# Nanobody mutations against Gloeobacter Glr3844

Target, the Glr3844 protein from Gloeobacter: MPGVGGGARIEKNDYPGAAMLDAKDWLKIGAAKFKSADYEGAIKDYNQALLLDPQSASAHCQRGNAFARLRVAQRALEDYNHAIRLDADSAEAHFNRADMRSRMGSTSGALEDYAWVVRLRPSDACARGKLGNAFYRLGQHQEALESYDEALRLDPAYAEVYSNRGLARHKLGDQVGAAADFAAAARWFAEKGDFALHKQAQGNLDKVLRLVG

Starting nanobody, numbered sequentially along the chain: QVQLQESGGGLVMTGGSLRLSCAVSGRISGLFNFAWFRQAPGKEREFVSGMGWYTGTTYSADSVKDRFTISRDKTKNTVYLQMNSLKPEDTAVYYCAATTEPPRPKDTPASEFEYWGQGTQVTVSS

Modelled complex:
């Protein structure tokens, strides 16, 4: 590198590519590393984005996602909390915080975050299903049923939700409805090629059918 | 149907305390957020204090955050507002409100609340 610019100390961003990188550029670079499962590398890029824009809700949320993939739950939660403080209407941050809270056993907190997601994205069948699961874990079986009904209205082929609605119906004493749901779950799991879950749904169907008999 | 019934209002001297109660009848499950609002004569209804039903997380307007405490008793389906160090400026009709909308990190606009009580008068005299 001898002939040009010799001797002058230049900031590490003096080359043209680095001098043009803003916070959004670092987010894109980090996201590419995230997609290739380089979560530690992604975090380094997200740190650069946050250095340039400390108020970036997106950078906090994406760094939180990378920490979650590395199973660093506390740091993931801290980043999701930051993202939500900066943008309370971020459905992605609420969804990811809900998932993390659910895995950690904080079901009431997960329930509230999933409720935010379904408000912000009313056609998100996955969020509706997860809202139902959170209600179910709290023993709120009627509310779980209502959430599962809506998830299945949005996605009639949602095998996991049929199975979970069957469980809720069983808890509510509706064994005929539970049987119908377990049968539907078994059919959709087979259609998806998920034969372990097909077998489980079939087992639940058999159990409930003995109660109807 | 959900119904909210406030009680505990009345006349109190400056510096005194009152505890408002909001009894919830009907289906409380699925109601995520409870709040107290107040409306002084000639003024608009204003947020006082709110609480997420499931988490118990609370938030209060700056004007009352050191004096008023919202709480709940899940076994009685009741929400409370403990009001301490009352001032004449606290004189208002106090309303309990509930919604299926999730709690916000700060106050929730009155327009998001689906269920309202009839209100209870609090009068703080000098």
């Amino acid at each position: 590198m001898p002939g040009v610019g010799g001797g002058a100390r230049i900031e590490k961003n003096d080359y043209p590519g680095a001098a043009m990188l803003d916070a959004k550029d670092w987010l894109k670079i980090g996201a590419a590393k995230f997609k290739s499962a380089d979560y530690e590398g992604a975090i380094k890029d997200y740190n650069q984005a946050l250095l340039l824009d400390p108020q970036s809700a997106s950078a906090h949320c994406q760094r939180g996602n990378a920490f979650a993939r590395l199973r660093v739950a506390q740091r993931a939660l801290e980043d999701y909390n930051h993202a939500i403080r900066l943008d309370a209407d971020s459905a992605e941050a609420h969804f990811n915080r809900a998932d993390m809270r659910s895995r950690m056993g904080s079901t009431s907190g997960a329930l509230e975050d999933y409720a935010w997601v379904v408000r912000l994205r009313p056609s998100d069948a996955c969020a509706r299903g997860k809202l139902g699961n959170a209600f179910y874990r709290l023993g709120q079986h009627q509310e779980a049923l209502e959430s599962y009904d809506e998830a299945l209205r949005l996605d009639p082929a949602y095998a996991e939700v049929y199975s979970n609605r069957g469980l809720a119906r069983h808890k509510l004493g509706d064994q005929v409805g539970a049987a119908a749901d377990f049968a539907a779950a078994a059919r959709w799991f087979a259609e998806k090629g998920d034969f372990a879950l097909h077998k489980q749904a079939q087992g639940n169907l058999d159990k409930v059918l003995r109660l109807v008999g | 149907q959900v119904q909210l019934q406030e009680s505990g209002g009345g006349l109190v001297m400056t510096g005194g305390s009152l505890r408002l109660s909001c009894a919830v009848s009907g289906r409380i499950s699925g109601l995520f957020n409870f709040a107290w609002f107040r409306q002084a004569p000639g003024k608009e209804r204003e947020f006082v204090s709110g609480m997420g039903w499931y988490t118990g997380t609370t938030y209060s307007a700056d004007s009352v955050k050191d004096r008023f405490t919202i709480s709940r008793d899940k076994t009685k389906n009741t929400v409370y507002l403990q009001m301490n160090s009352l001032k004449p400026e606290d004189t208002a009709v106090y309303y309990c409100a509930a919604t299926t909308e999730p709690p916000r990190p700060k106050d929730t606009p009155a327009s998001e609340f689906e269920y309202w009580g009839q209100g209870t008068q609090v009068t703080v005299s000098s």

Every structure and outcome here is a computed prediction, with nothing measured in a lab.

## CDR3 beside target Trp116

Q: Would swapping the starting design for the Arg104→Ala variant improve predicted binding?

A: No, it is a setback. In the binder's CDR3 loop, Arg104 rests against target Trp116, despite the nearby positive charge of target Arg119. Alanine removes that repulsion but only grazes Trp116, and binder Phe32 loses contact with target Phe135. Arginine seems to contribute more than its charge costs.

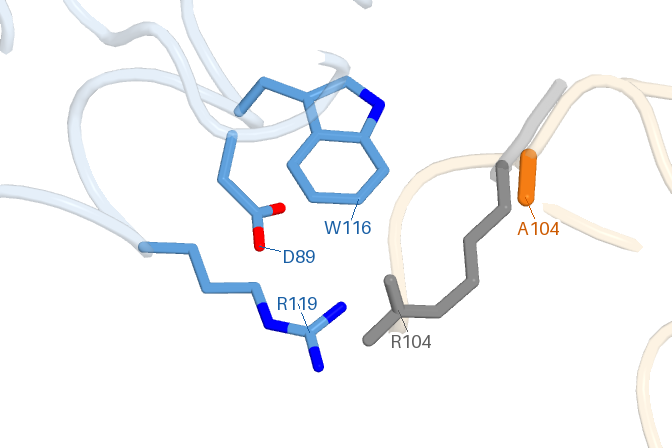
Arg104→Ala, with the old side chain gray, the new one orange, and target Asp89, Trp116 and Arg119 blue. Each close-up shows one of several predicted models, with close polar atoms joined by dashes; the description keeps to bonds found in a majority of the models.

Q: Is the Pro103→Val variant predicted to outperform the starting design?

A: No, they perform alike, and proline stays. Binder Pro103 lies against target Glu112 and makes a backbone hydrogen bond to Trp116, whereas valine only brushes Trp116 and Arg119. Binder Thr55 and Glu101 also lose some packing, but Arg104 moves away from target Arg119 and meets target Ala88, which may compensate.

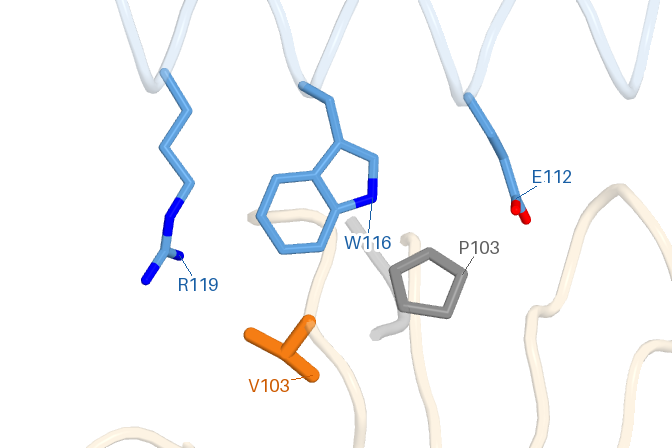
Pro103→Val beside target Glu112, Trp116 and Arg119.

## CDR2 and the target's leucines

Q: What happens to predicted binding in the Tyr54→Glu variant?

A: It likely goes down sharply. Binder Tyr54 sits against target Leu111 and Leu138 and makes a backbone hydrogen bond to Ser108. With glutamate, the nanobody cannot be placed reliably on the target. A charged carboxylate is probably a poor substitute for an aromatic ring against leucines.

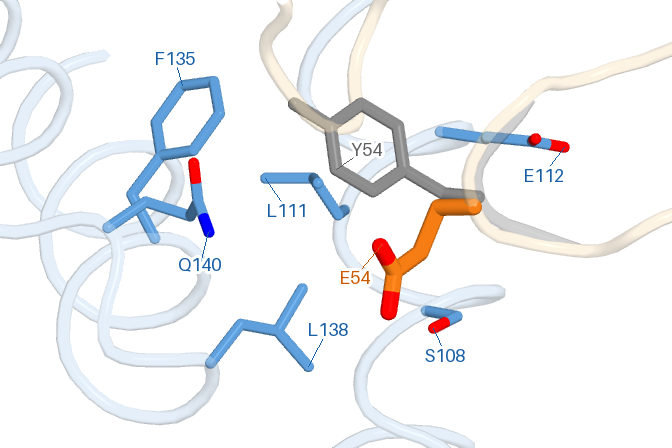
Tyr54→Glu laid onto the earlier design's pose, with target residues including Ser108, Leu111 and Leu138.

## CDR3 around target Arg119

Q: Could you assess whether the nanobody mutation Glu112→Asp makes a better or a worse predicted binder?

A: Neither; it stays comparable, and glutamate is retained. The binder's Glu112 forms a salt bridge with target Arg119, while the shorter aspartate makes no lasting contact. This bridge appears dispensable, perhaps because binder Glu101 pairs with the same arginine.

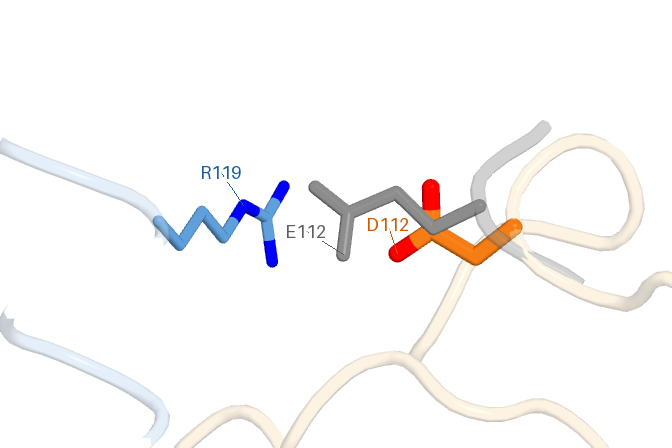
Binder Glu112→Asp with target Arg119.

Q: Is the Pro102→Val variant expected to bind more strongly than the best design so far?

A: No, it is predicted to be weaker. Binder Pro102 nestles against target Ala115, Trp116 and Arg119, and valine keeps only Ala115 and Trp116. In the binder, Glu101 loses its packing against Arg119 and Pro103 loses its contacts, although Tyr54 gains packing against target Ser108. The rigid proline ring may hold this stretch of CDR3 in shape.

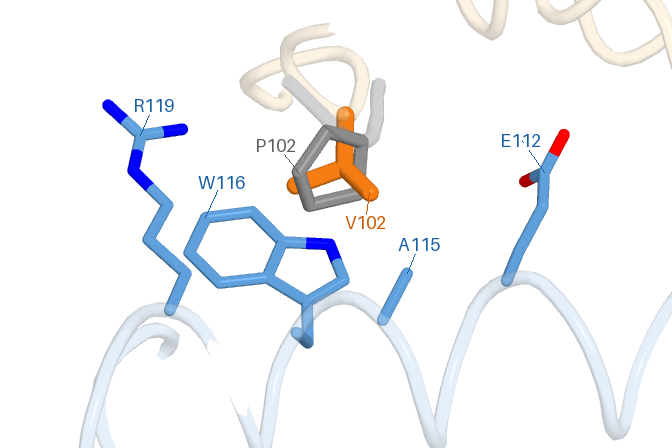
Pro102→Val among target Glu112, Ala115, Trp116 and Arg119.

Q: How does Arg104→Phe alter the way the binder is predicted to recognise the target?

A: Recognition worsens greatly. An aromatic ring might seem a natural partner for target Trp116, which the arginine lies against, yet no dependable bound arrangement emerges. Together with the alanine result, this suggests that removing the charge is no benefit in itself and that bulk alone cannot replace arginine.

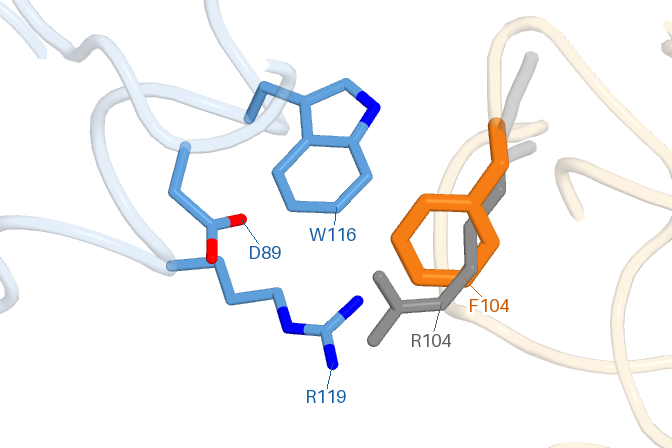
Arg104→Phe near target Asp89, Trp116 and Arg119.

## CDR2 and CDR1 around target Leu111 and Glu112

Q: Would replacing the best design so far with the Thr55→Asp variant improve modelled binding?

A: No, it is a large setback. Binder Thr55 touches target Ser108 and Glu112, hydrogen bonding to that glutamate through both backbone and side chain. The aspartate variant has no trustworthy placement. It probably suffers from trading a hydroxyl donor for a negative charge beside another negative charge.

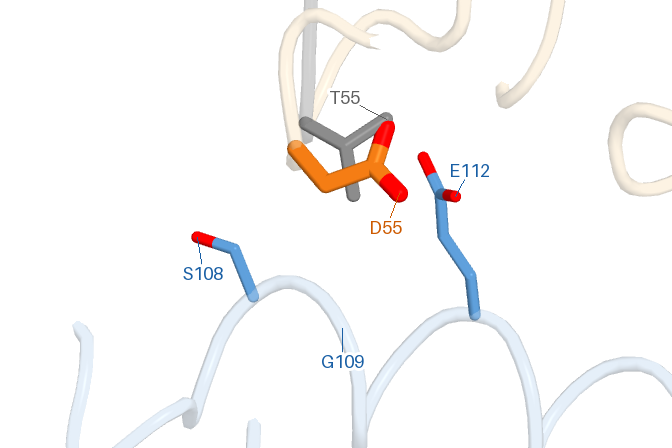
Thr55→Asp with target Ser108, Gly109 and Glu112.

Q: Does the Tyr54→Asn variant outperform the best design so far in predicted binding?

A: No, it underperforms badly, and its position on the target is uncertain. Asparagine is neutral, so charge alone cannot account for the losses at this position. The likelier common cause is removal of the ring that covers target Leu111 and Leu138.

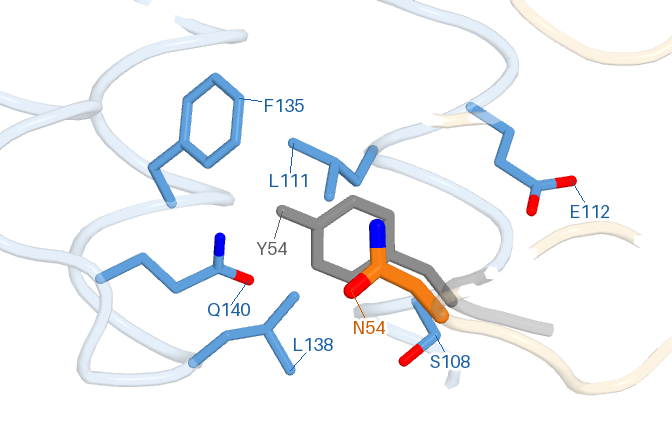
Tyr54→Asn with target residues including Ser108, Leu111 and Leu138.

Q: What happens to computed binding in the Phe32→Lys variant?

A: It likely falls steeply. Phe32, in the binder's CDR1, fits among target Leu111, Glu112, Ala115 and Phe135. Lysine could in principle pair with that glutamate, but no convincing complex results. This mostly nonpolar patch seems to suit a hydrophobic ring far better than a flexible, charged chain.

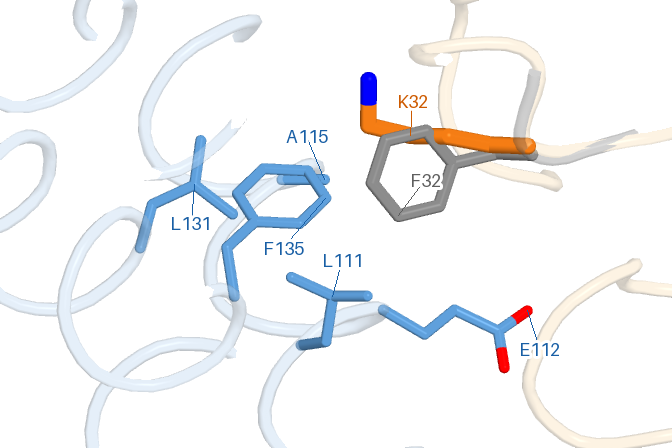
Phe32→Lys among target Leu111, Glu112, Ala115, Leu131 and Phe135.

Q: Can you judge whether Asn33→Thr turns this into a better or a worse binder?

A: A better binder, by prediction, and Thr33 is carried forward into the best design so far. Neither residue at this CDR1 position touches the target consistently, so contacts do not explain the gain. Threonine might help position neighbouring Phe32, but that is conjecture.

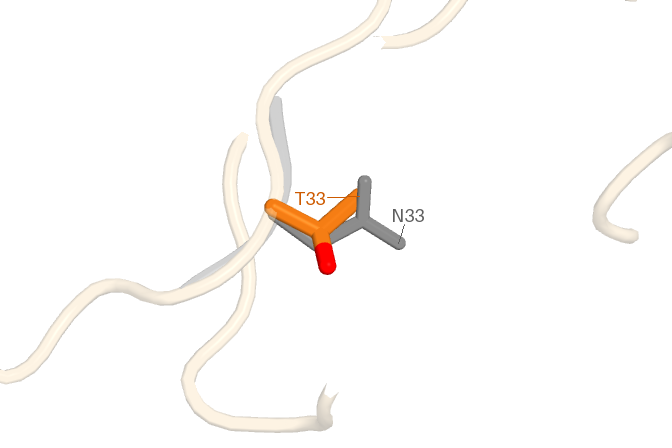
Asn33→Thr, with no target residue close enough to be drawn.

## Charged contacts in CDR3 and CDR1

Q: Is the Arg104→Glu variant a stronger predicted binder than the best design so far, which now carries Thr33?

A: No, far weaker. Like arginine, glutamate lies against target Trp116, and it replaces the like-charge pairing with target Arg119 by a salt bridge. These contacts look favorable and leave the loss unexplained. A new salt bridge does not guarantee a better design.

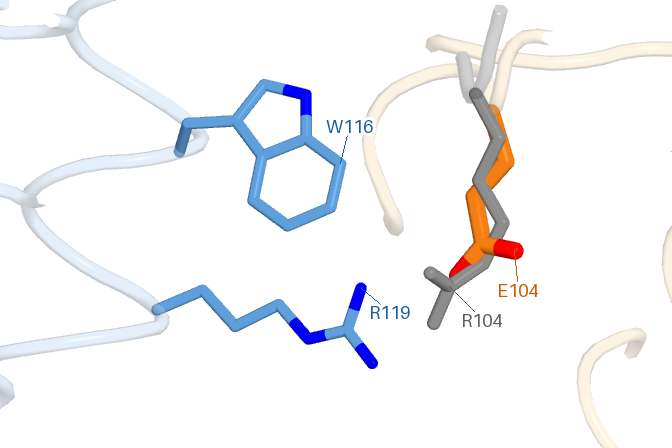
Arg104→Glu beside target Trp116 and Arg119.

Q: How does Arg27→Tyr alter modelled recognition of the target?

A: Recognition worsens. Arg27, in the binder's CDR1, leans on target Glu143 and forms salt bridges with Glu143 and Glu146. Tyrosine hardly reaches Glu143, and a new contact between binder Tyr54 and target Phe135 does not make up the difference. This acidic patch probably favors a positive partner.

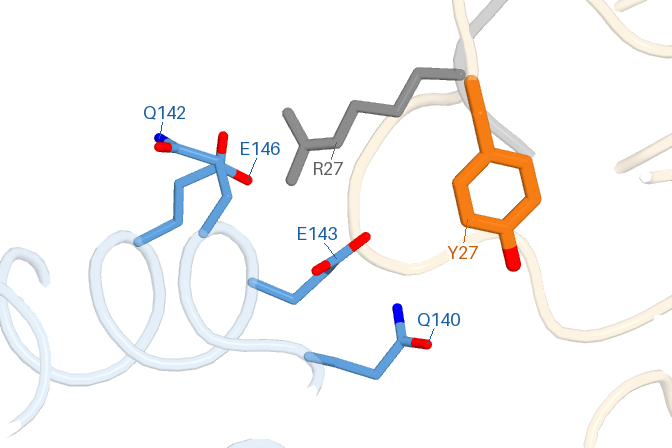
Arg27→Tyr near target Gln140, Gln142, Glu143 and Glu146.

## CDR2 at target Leu111 and Leu138

Q: Would exchanging the best design so far for the Tyr54→Val variant improve expected binding?

A: No, it is a major setback, with no reliable fit to the target. Valine is hydrophobic, but probably too small to span target Leu111 and Leu138 as tyrosine does. Charged, polar and small nonpolar replacements all fare poorly, which points to the value of a large aromatic side chain.

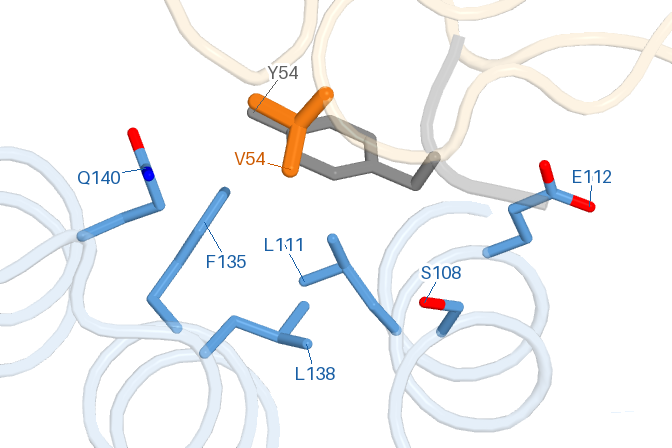
Tyr54→Val with target residues including Leu111, Leu138 and Gln140.

## Along the CDR3 loop

Q: Does the Pro105→Leu variant outperform the best design so far at binding?

A: Yes, it is predicted to outperform it, and Leu105 is kept alongside Thr33. Neither proline nor leucine holds a stable contact with the target here, so the cause is unclear. Releasing proline's backbone constraint might let the binder's CDR3 settle more favorably.

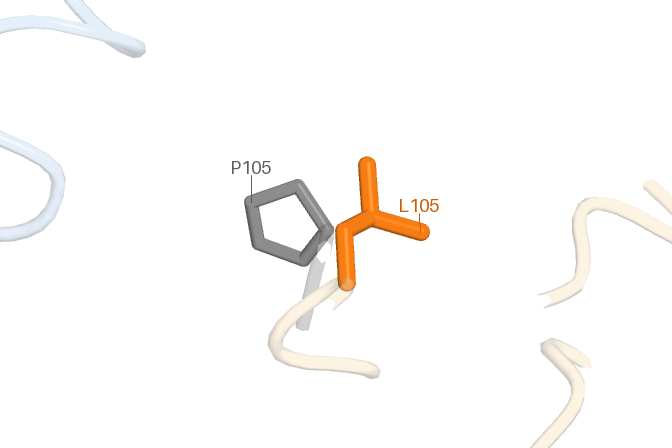
Pro105→Leu, with no target residue near enough to be shown.

Q: What happens to predicted binding in the Glu101→Tyr variant?

A: It likely goes down. Binder Glu101 presses against target Arg119 and forms a salt bridge with it. Tyrosine touches both Trp116 and Arg119 but cannot make that bridge. Binder Arg27 also loses its packing against target Glu143, while binder Tyr54 loses contact with target Leu138 and a hydrogen bond it makes to Gln140 in the best design so far. The charge pair may help align the wider interface.

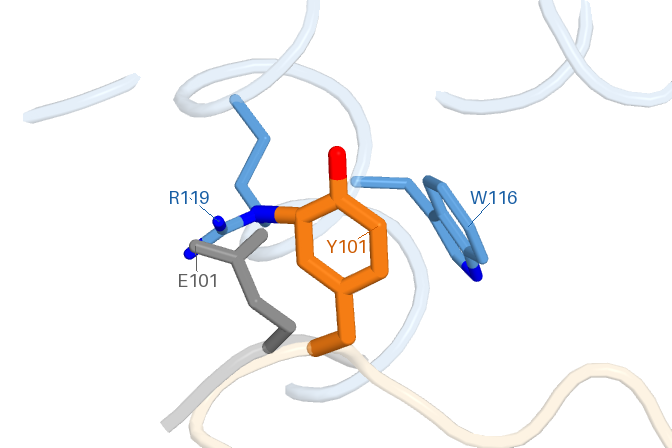
Glu101→Tyr beside target Trp116 and Arg119.

## The whole interface

The best design overall combines Asn33→Thr and Pro105→Leu. It is predicted to be far better than the starting nanobody, although confidence in its modelled interface is moderate.

Its sequence: QVQLQESGGGLVMTGGSLRLSCAVSGRISGLFTFAWFRQAPGKEREFVSGMGWYTGTTYSADSVKDRFTISRDKTKNTVYLQMNSLKPEDTAVYYCAATTEPPRLKDTPASEFEYWGQGTQVTVSS

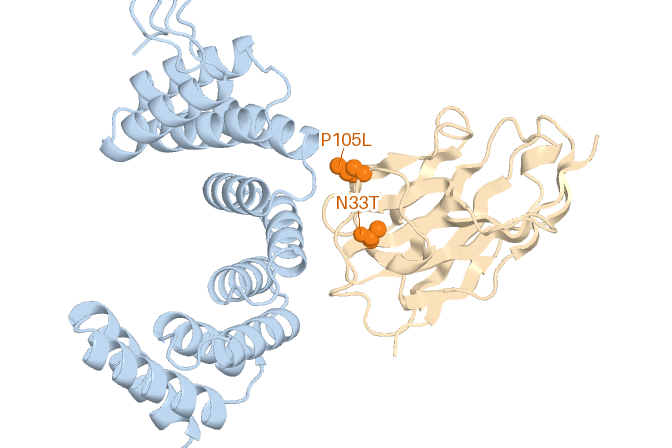
The final complex, with the target pale blue, the binder pale orange, and the side chains from Asn33→Thr and Pro105→Leu as orange spheres.

The predictions favor aromatic side chains over the target's hydrophobic helical surface: binder Phe32 against Leu111, Ala115 and Phe135, and binder Tyr54 against Leu111 and Leu138, with a hydrogen bond to Gln140. Beside them, they favor a small hydrogen bond donor, Thr55, facing target Glu112. Complementary charges flank this core, with binder Arg27 at target Glu143 and Glu146, and binder Glu101 at target Arg119. Against target Trp116, the preferred binder residues are the rigid Pro102 and the long Arg104.

The predictions argue against removing either aromatic ring, placing an acid at binder position 55, trading the salt bridges at 27 or 101 for tyrosine, or replacing Arg104 merely because it lies near another positive charge. Binder positions 103 and 112 tolerate the modest changes tried. The gains come from Thr33 and Leu105, so the predictions favor keeping the main contacts intact and varying the loop residues next to them.